# Editing a minibinder against a porin family protein

A cysteine stood out among the small and greasy side chains of the target site, a patch of strands and loops on a porin family protein from an Alphaproteobacteria bacterium. The starting design, a 64-residue minibinder, laid its third helix across this patch, with its first helix touching one edge.

Target sequence: MQHSPTLAAAALALALSITCLGQPAAAQTFRAEVHGGLDRLSGDVGKSGLLYGLGAGVDVQLGEKASIGLEANVDLSTVDGCARGVMTPTDTLCAKVQRDLSAVARLSYKLAPSTQIYALAGYSNARLRLDYTPATGPATSIAGNADGLRLGAGIQQGLGGGFYSKLEYRYSNYEADTVRHQVLVGLGVSF

Starting binder: DEKYTLAEVFEIIVELYDSGDKKELRKFLKELEKNPPTGDEDDNFVIWVMIDAFMSQLDKDDDD

Co-folded model of the target and the binder:
């Protein structure tokens, strides 16, 4: 289950390189977006929080109604949880989800001139952090990375002037049968 | 299977990590991944992050 953050960074760099080389390419559309929503880990874990972040992507038309693309996202999460009285009655052991780097491929289909649905698949790397605060003395921490498959689907609505909104659902599967669900809205610009 | 509490998991992990017994620590972490303890949501979340963080640390050590 070893994945490198360099794979997500490489996918982002590739997407940015394609945008630079592809201007003005026929049927090629670039996107930049902000988004936010709900973040939930389910199964035995069962934690919820908020997510927010940025995305960038490039889409190429496959015909009049379909397109395919790549999207990279950098998100933050507020999902956390703490336990007290672990080794001593007054200590604290807290865990939190930090940043989430993702790279996905997206397949889109127009239902109407300014409305499209899409499905996505790709990879998520989530940074996790564990903080131990003893009863006395300094806090210590350790961090790790969780790698997962990401799937999703959504609807994107053009707002005019190259602006769009979206509603998106994401499913991610990490180690130890931990599943992550996200529902988010986004606002972005196509150009 | 025996259910571990959060305190027991943390104590075992710290003991194995401090002793330098990396093979036993990795074995224990893999067992937890396959059969995670069930408890309240906060404990389960902390255990999940603990497994990942220590497994990630062991992977860094192996790269040396």
């Amino acid at each position: 289950m070893q994945h490198s953050p360099t794979l997500a960074a490489a996918a982002l760099a590739l997407a940015l390189s394609i945008t630079c080389l592809g201007q003005p390419a026929a049927a090629q559309t670039f996107r930049a977006e902000v988004h936010g929503g709900l973040d939930r880990l389910s199964g035995d874990v069962g934690k919820s929080g908020l997510l927010y972040g940025l995305g960038a992507g490039v889409d190429v038309q496959l015909g009049e109604k379909a397109s395919i693309g790549l999207e990279a996202n950098v998100d933050l999460s507020t999902v956390d949880g703490c336990a007290r009285g672990v080794m001593t009655p007054t200590d604290t052991l807290c865990a939190k989800v930090q940043r989430d780097l993702s790279a996905v491929a997206r397949l889109s289909y127009k239902l109407a001139p300014s409305t499209q649905i899409y499905a996505l698949a790709g990879y998520s790397n989530a940074r996790l952090r564990l903080d131990y605060t003893p009863a006395t003395g300094p806090a210590t921490s350790i961090a790790g990375n969780a790698d997962g498959l990401r799937l999703g689907a959504g609807i994107q609505q053009g707002l005019g002037g190259g602006f769009y909104s979206k509603l998106e659902y994401r499913y991610s599967n990490y180690e130890a049968d931990t599943v992550r669900h996200q529902v988010l809205v986004g606002l972005g610009v196509s150009f | 299977d025996e259910k571990y509490t959060l305190a027991e998991v943390f104590e075992i992990i710290v003991e194995l990590y401090d002793s330098g017994d990396k093979k036993e620590l990795r074995k224990f972490l893999k067992e937890l991944e396959k059969n995670p303890p069930t408890g309240d949501e906060d404990d389960n979340f902390v255990i999940w992050v603990m497994i990942d963080a220590f497994m990630s640390q062991l992977d860094k050590d192996d790269d040396d």

Nothing was tested at the bench: all structures and effects on binding are a model's predictions. At each step a script edited the baseline, the best design so far. Edited residues always belong to the binder.

## 1. F45→L / V46→K

Both edits fell in helix 3. F45 lay among target residues including L41, V45, K47, G81, A95 and V97, while V46 touched the target's C82 and L93. The variant was predicted to leave the binder far less able to bind, and was dropped. It could not be placed reliably on the target. Shrinking the ring or putting a charge against nonpolar neighbours could each have been responsible.

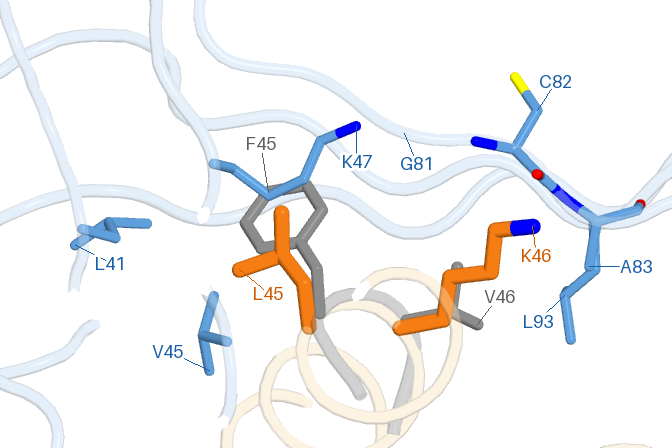
F45→L / V46→K overlaid on the baseline pose near target L41, K47, C82 and L93, with old side chains gray, new ones orange and target residues blue. The close-ups each come from a single predicted structure, whose polar contacts are dashed; the text goes by what most predictions agree on, which may be fewer bonds.

## 2. E41→K / V46→H / F54→Y

E41 rested on target V45 and G46, V46 on C82 and L93, and F54 on I142. In the model, these edits appeared to improve binding, and they entered the baseline.

H46 kept the valine's partners, reached target G81 and A95, and hydrogen-bonded to the backbone of G81 and L93. A histidine can both pack and bond to exposed strand backbone, which may explain the gain. K41 lay against target D44 and V45, plausibly a better charge match, and Y54 stayed on I142. Elsewhere, V49 lost target R129 and D52 lost its bond to target N145. No edit could be credited alone.

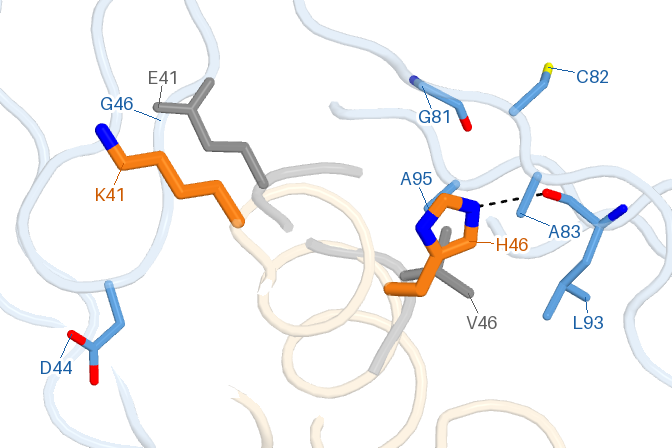
V46→H and E41→K with target D44, G81, C82, L93 and A95.

## 3. F10→I / E11→D / D42→Y

In helix 1, F10 covered target V86, M87, L93 and Y132, and E11 touched M87. D42, in helix 3, formed a salt bridge with target K47. After these edits, the binder showed a large loss in predicted affinity, so the baseline stood. I10 retained only M87, D11 grazed it, and Y42 merely brushed target V45. Giving up both a hydrophobic patch and a charge pair was the likely cost.

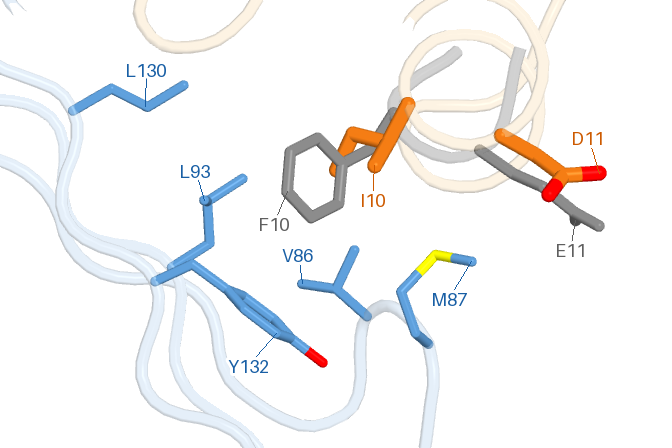
F10→I and E11→D with target V86, M87, L93 and Y132.

## 4. L6→E / A7→Y / K41→E / F45→Y

L6 and A7 sat against target V86, K41 against D44 and V45, and F45 in its pocket between L41 and A95. When these edits were introduced, modelled binding declined sharply, and they were discarded. No dependable pose emerged. The tyrosine's hydroxyl may have fitted the pocket poorly, but the other edits were also suspects.

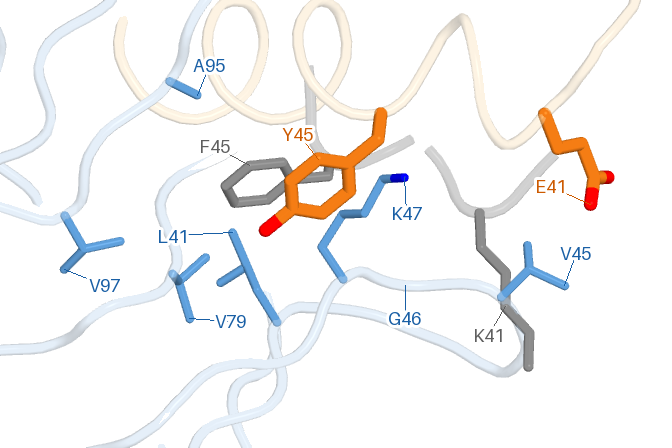
F45→Y and K41→E with target L41, V45, K47, A95 and V97.

## 5. L32→I / E33→A / A53→V / S56→T

In helix 2, L32 had no lasting target contact and E33 touched target E175. In helix 3, A53 met target I142 and A143, while S56 lay on G144 and bonded to the backbone of N145. This variant was expected to bind better, and became the baseline.

V53 extended the alanine's reach to target L128, L130 and G144, probably filling spare hydrophobic space. A33 only skimmed target A176, and removing an acid beside E175 may also have helped. T56 kept the serine's contacts, and I32 stayed clear of the target.

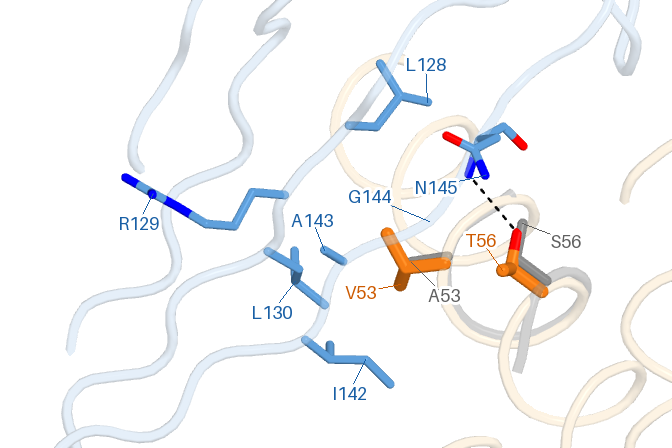
A53→V and S56→T with target L128, L130, I142, G144 and N145.

## 6. L6→V / N44→Y / F45→T

L6 by now only grazed target A83 and V86. N44 bonded to the backbone of target D44 and touched V45, and F45 filled its pocket. The edits appeared to impair computed binding severely and were rejected. The binder's position became uncertain. Threonine was probably too small to replace the ring, and tyrosine may have disrupted the asparagine's bond.

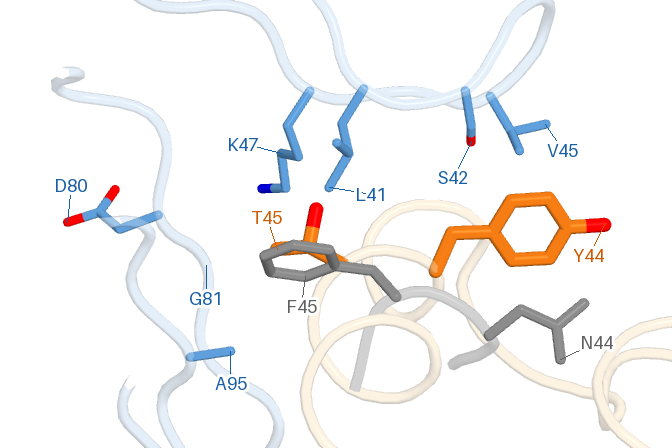
F45→T and N44→Y with target L41, V45, K47, G81 and A95.

## 7. A7→R / F45→A

A7 touched target V86, and F45 spanned the pocket from L41 to V97. After the edits, predicted affinity fell far below the baseline's, and neither was kept. A45 held only target L41 and K47, and neighbouring H46 stopped packing against G81. Since R7 kept V86 and added M87, the emptied pocket was the likelier cause.

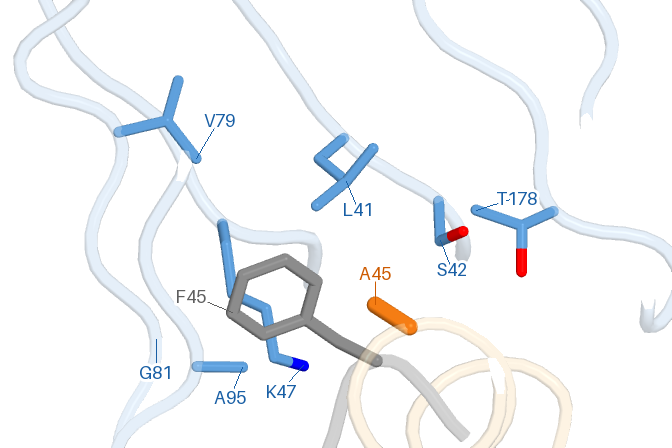
F45→A with target L41, K47, V79, G81 and A95.

## 8. A7→V / F45→H / D63→H

A7 and F45 began as in the previous step, and D63, near the binder's end, had no regular partner. With these edits in place, modelled binding dropped steeply, leaving the baseline unchanged. There was no trustworthy pose to inspect. Histidine is aromatic but smaller and more polar than phenylalanine, perhaps a poor match for this largely nonpolar pocket.

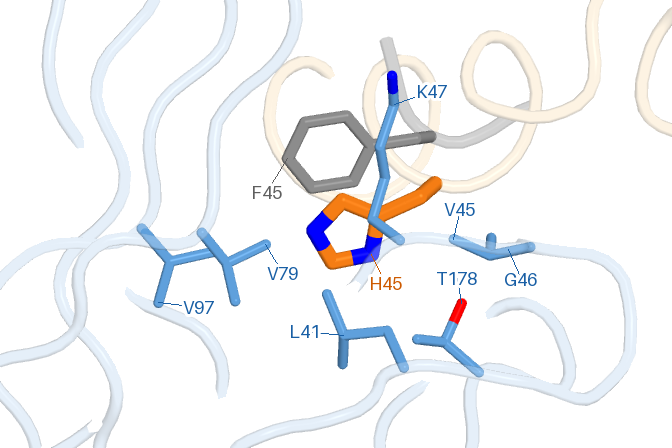
F45→H overlaid on the baseline pose near target L41, V45, K47, V79 and V97.

## 9. V53→S / Y54→F

V53 nestled among target L128, L130 and I142 through G144, and Y54 leaned on I142. The variant was judged by the model far less able to bind, and was set aside. Both new residues touched only I142, and F45 lost target G81. F54 restored the starting residue with the same partner, so suspicion fell mainly on the small, polar serine.

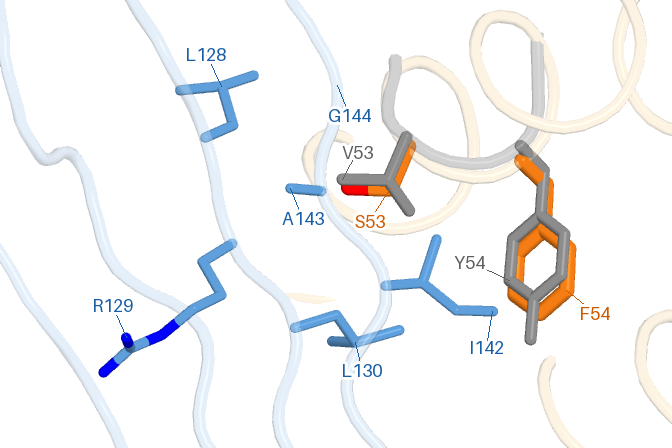
V53→S and Y54→F with target L128, L130, I142, A143 and G144.

## 10. Y54→S / T56→Q

Y54 covered target I142, while T56 lay on G144 and bonded to the N145 backbone. These edits appeared to weaken predicted binding greatly and were not adopted. Q56 kept the threonine's contacts and gained a bond to N145, but S54 lost hold of the target. Binder F10, V53 and Q57 also lost target L93, L128 and I142, respectively. The extra hydrogen bond apparently could not repay the lost packing.

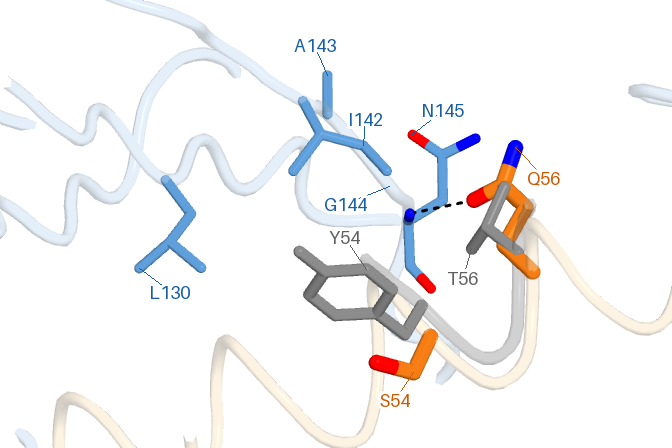
T56→Q and Y54→S with target L130, I142, G144 and N145.

## 11. A7→I / E11→Q / P36→L / D42→G

A7 and E11 touched target V86 and M87, P36 sat in a binder loop without a steady partner, and D42 paired with target K47. Afterwards, computed affinity was far lower, and the baseline was retained. The model settled on no clear arrangement. Glycine cannot form the salt bridge and tends to loosen helices, which offered one explanation.

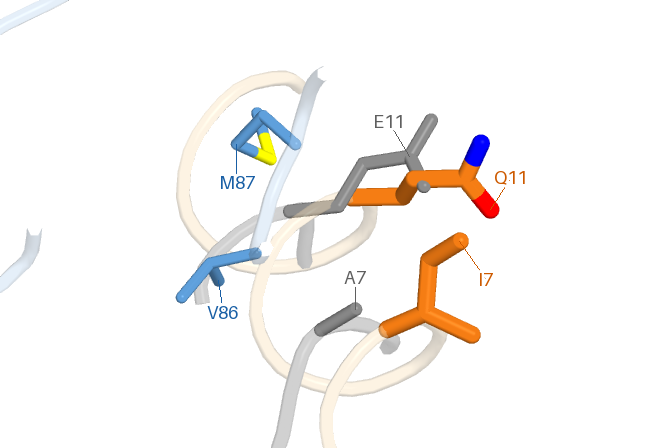
A7→I and E11→Q overlaid on the baseline pose beside target V86 and M87.

## 12. F45→L / V49→L

F45 occupied its usual pocket, and V49, a helical turn away, touched target A95, L128 and L130. When both became leucine, predicted binding declined heavily, and the pair was discarded. L45 reached only target D80 and A95, and L49 lost L130. Binder H46 no longer packed against target G81, nor M50 against L130. Shape, and not just greasiness, seemed to matter here.

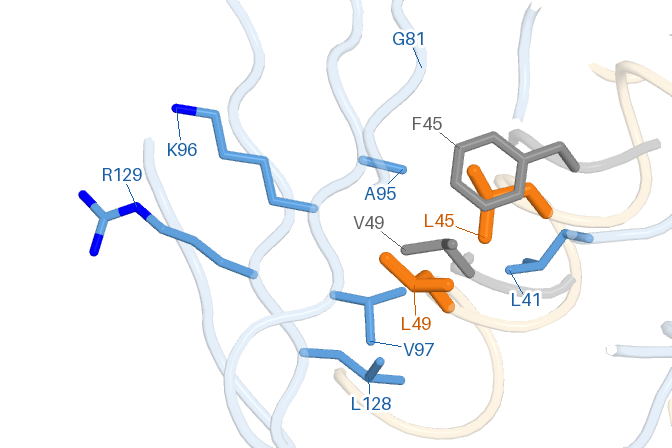
F45→L and V49→L with target L41, G81, A95, V97 and L128.

## 13. L6→M / F10→W / A33→S / V53→Y

L6 skimmed target A83 and V86, and A33 skimmed A176. F10 and V53 filled the hydrophobic patches around target L93 and L130, respectively. The variant was expected to bind far more weakly and went no further. Its placement was unreliable, possibly because the larger rings at 10 or 53 overfilled their spaces.

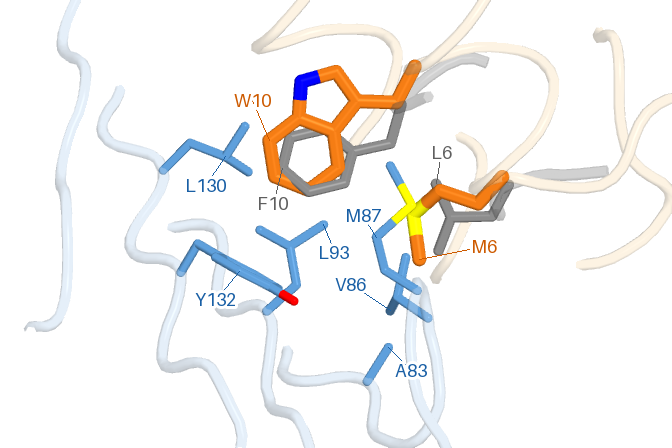
F10→W and L6→M with target A83, V86, M87, L93 and Y132.

## 14. E11→D / A33→V / P36→A

E11 touched target M87, A33 brushed A176, and P36 had no steady contact. These edits appeared to have essentially no effect on modelled binding, so the baseline stayed. D11 still met M87, V33 brushed A176, and A36 grazed target D44. These peripheral positions seemed tolerant of mild edits, suggesting that E11→D was not the main problem in step 3.

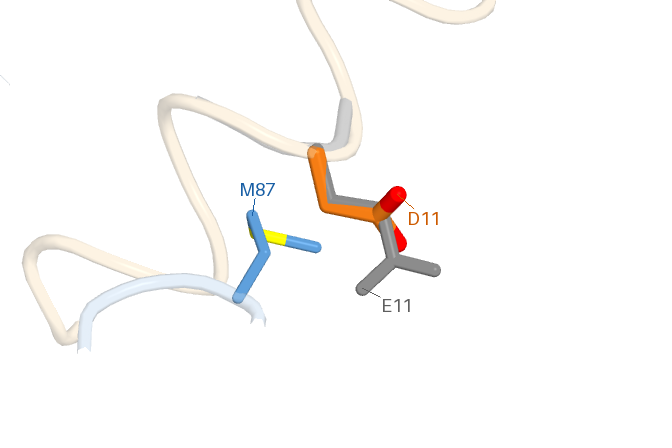
E11→D beside target M87.

## 15. P36→K / D52→Q

P36 still lacked a partner, while D52 lay on target L128 and A146, close to the like charge of E175. After the edits, the binder showed a gain in predicted affinity, and both were carried forward.

Q52 kept that packing without the negative charge. K36 reached target D44 and bonded to the backbone of A176. Binder K41 also gained a backbone-to-backbone bond with target G46, and W48 a bond to target T178. Both edits plausibly suited the site's acidic residues, though their contributions were not separated.

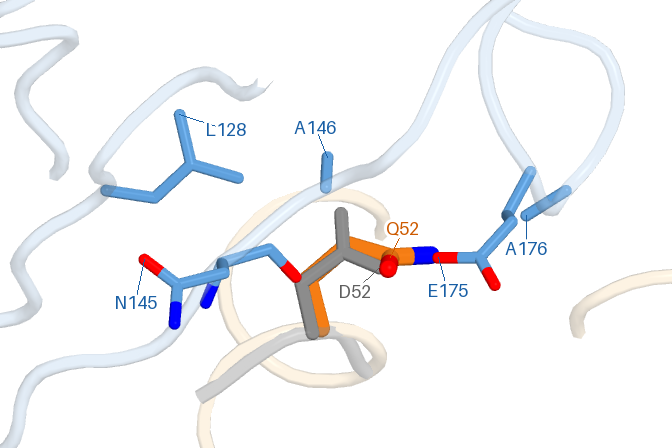
D52→Q with target L128, N145, A146 and E175.

## 16. W48→N / Q52→Y

W48 packed against target L41, L128, A146, Y174 and T178, bonding to T178 and the E175 backbone. Q52 touched L128 and A146. When these edits were introduced, computed binding declined, and they were left out.

N48 bonded to target T178 and the A176 backbone but lost the packing. Y52 spread onto E175, A176 and T178, taking up bonds like the tryptophan's. Binder N44 gained contact with target D44, while K41 lost its backbone bond to G46. The tyrosine probably compensated only partly for the missing ring.

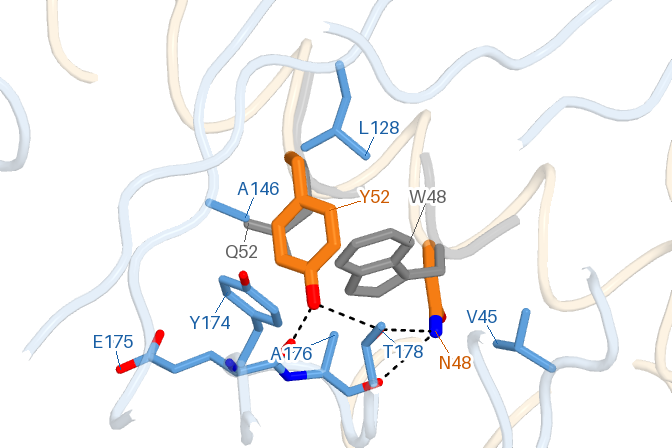
Q52→Y and W48→N with target L128, Y174, E175, A176 and T178.

## 17. K41→Q / F45→W / V49→K

K41 lay along the target loop from G43 to G46, bonding to its backbone. F45 filled its pocket, and V49 touched target A95, L128 and L130. The variant was predicted to be far less able to bind, and was rejected. No convincing pose was found. Tryptophan may have been too bulky, and lysine would have put a charge among hydrophobic residues.

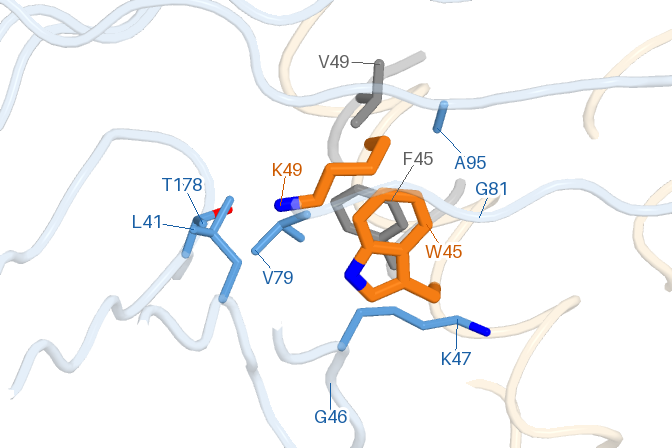
F45→W and V49→K with target L41, K47, V79, G81 and A95.

## What this target wants from a binder

The best design came from step 15 and carried the edits of steps 2, 5 and 15. It was predicted to bind far better than the start, with a confidently modelled interface.

Final binder: DEKYTLAEVFEIIVELYDSGDKKELRKFLKEIAKNKPTGDKDDNFHIWVMIQVYMTQLDKDDDD

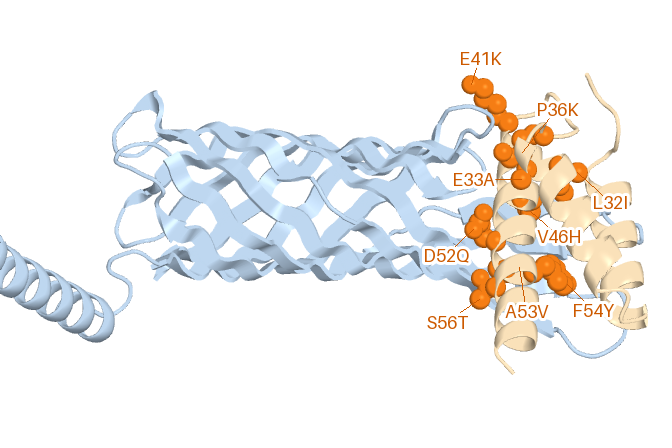
The whole final complex, with the target pale blue, the binder pale orange and side chains that differ from the start as orange spheres.

The predictions favored a helix 3 fitted closely to the target's strands. Phenylalanine suited binder position 45: every variant with a smaller, larger or more polar residue there fared far worse, although each carried other edits too. The model also favored tryptophan at 48 against target L41 and Y174, compact valines at 49 and 53 on L128 and L130, and an aromatic ring at 54 over I142. From helix 1, binder F10 covered target M87, L93 and Y132.

Polar groups were favored where they had partners: histidine at 46 for the target's G81 and L93 backbone, aspartate at 42 for K47, and serine or threonine at 56 for the N145 backbone. Lysines at 36 and 41 near target D44, and neutral residues at 33 and 52 near E175, also accompanied predicted gains.

The predictions argued against emptying or overfilling the hydrophobic pockets, putting lysine into them, placing acids beside the target's acids, and trading broad packing for an extra hydrogen bond.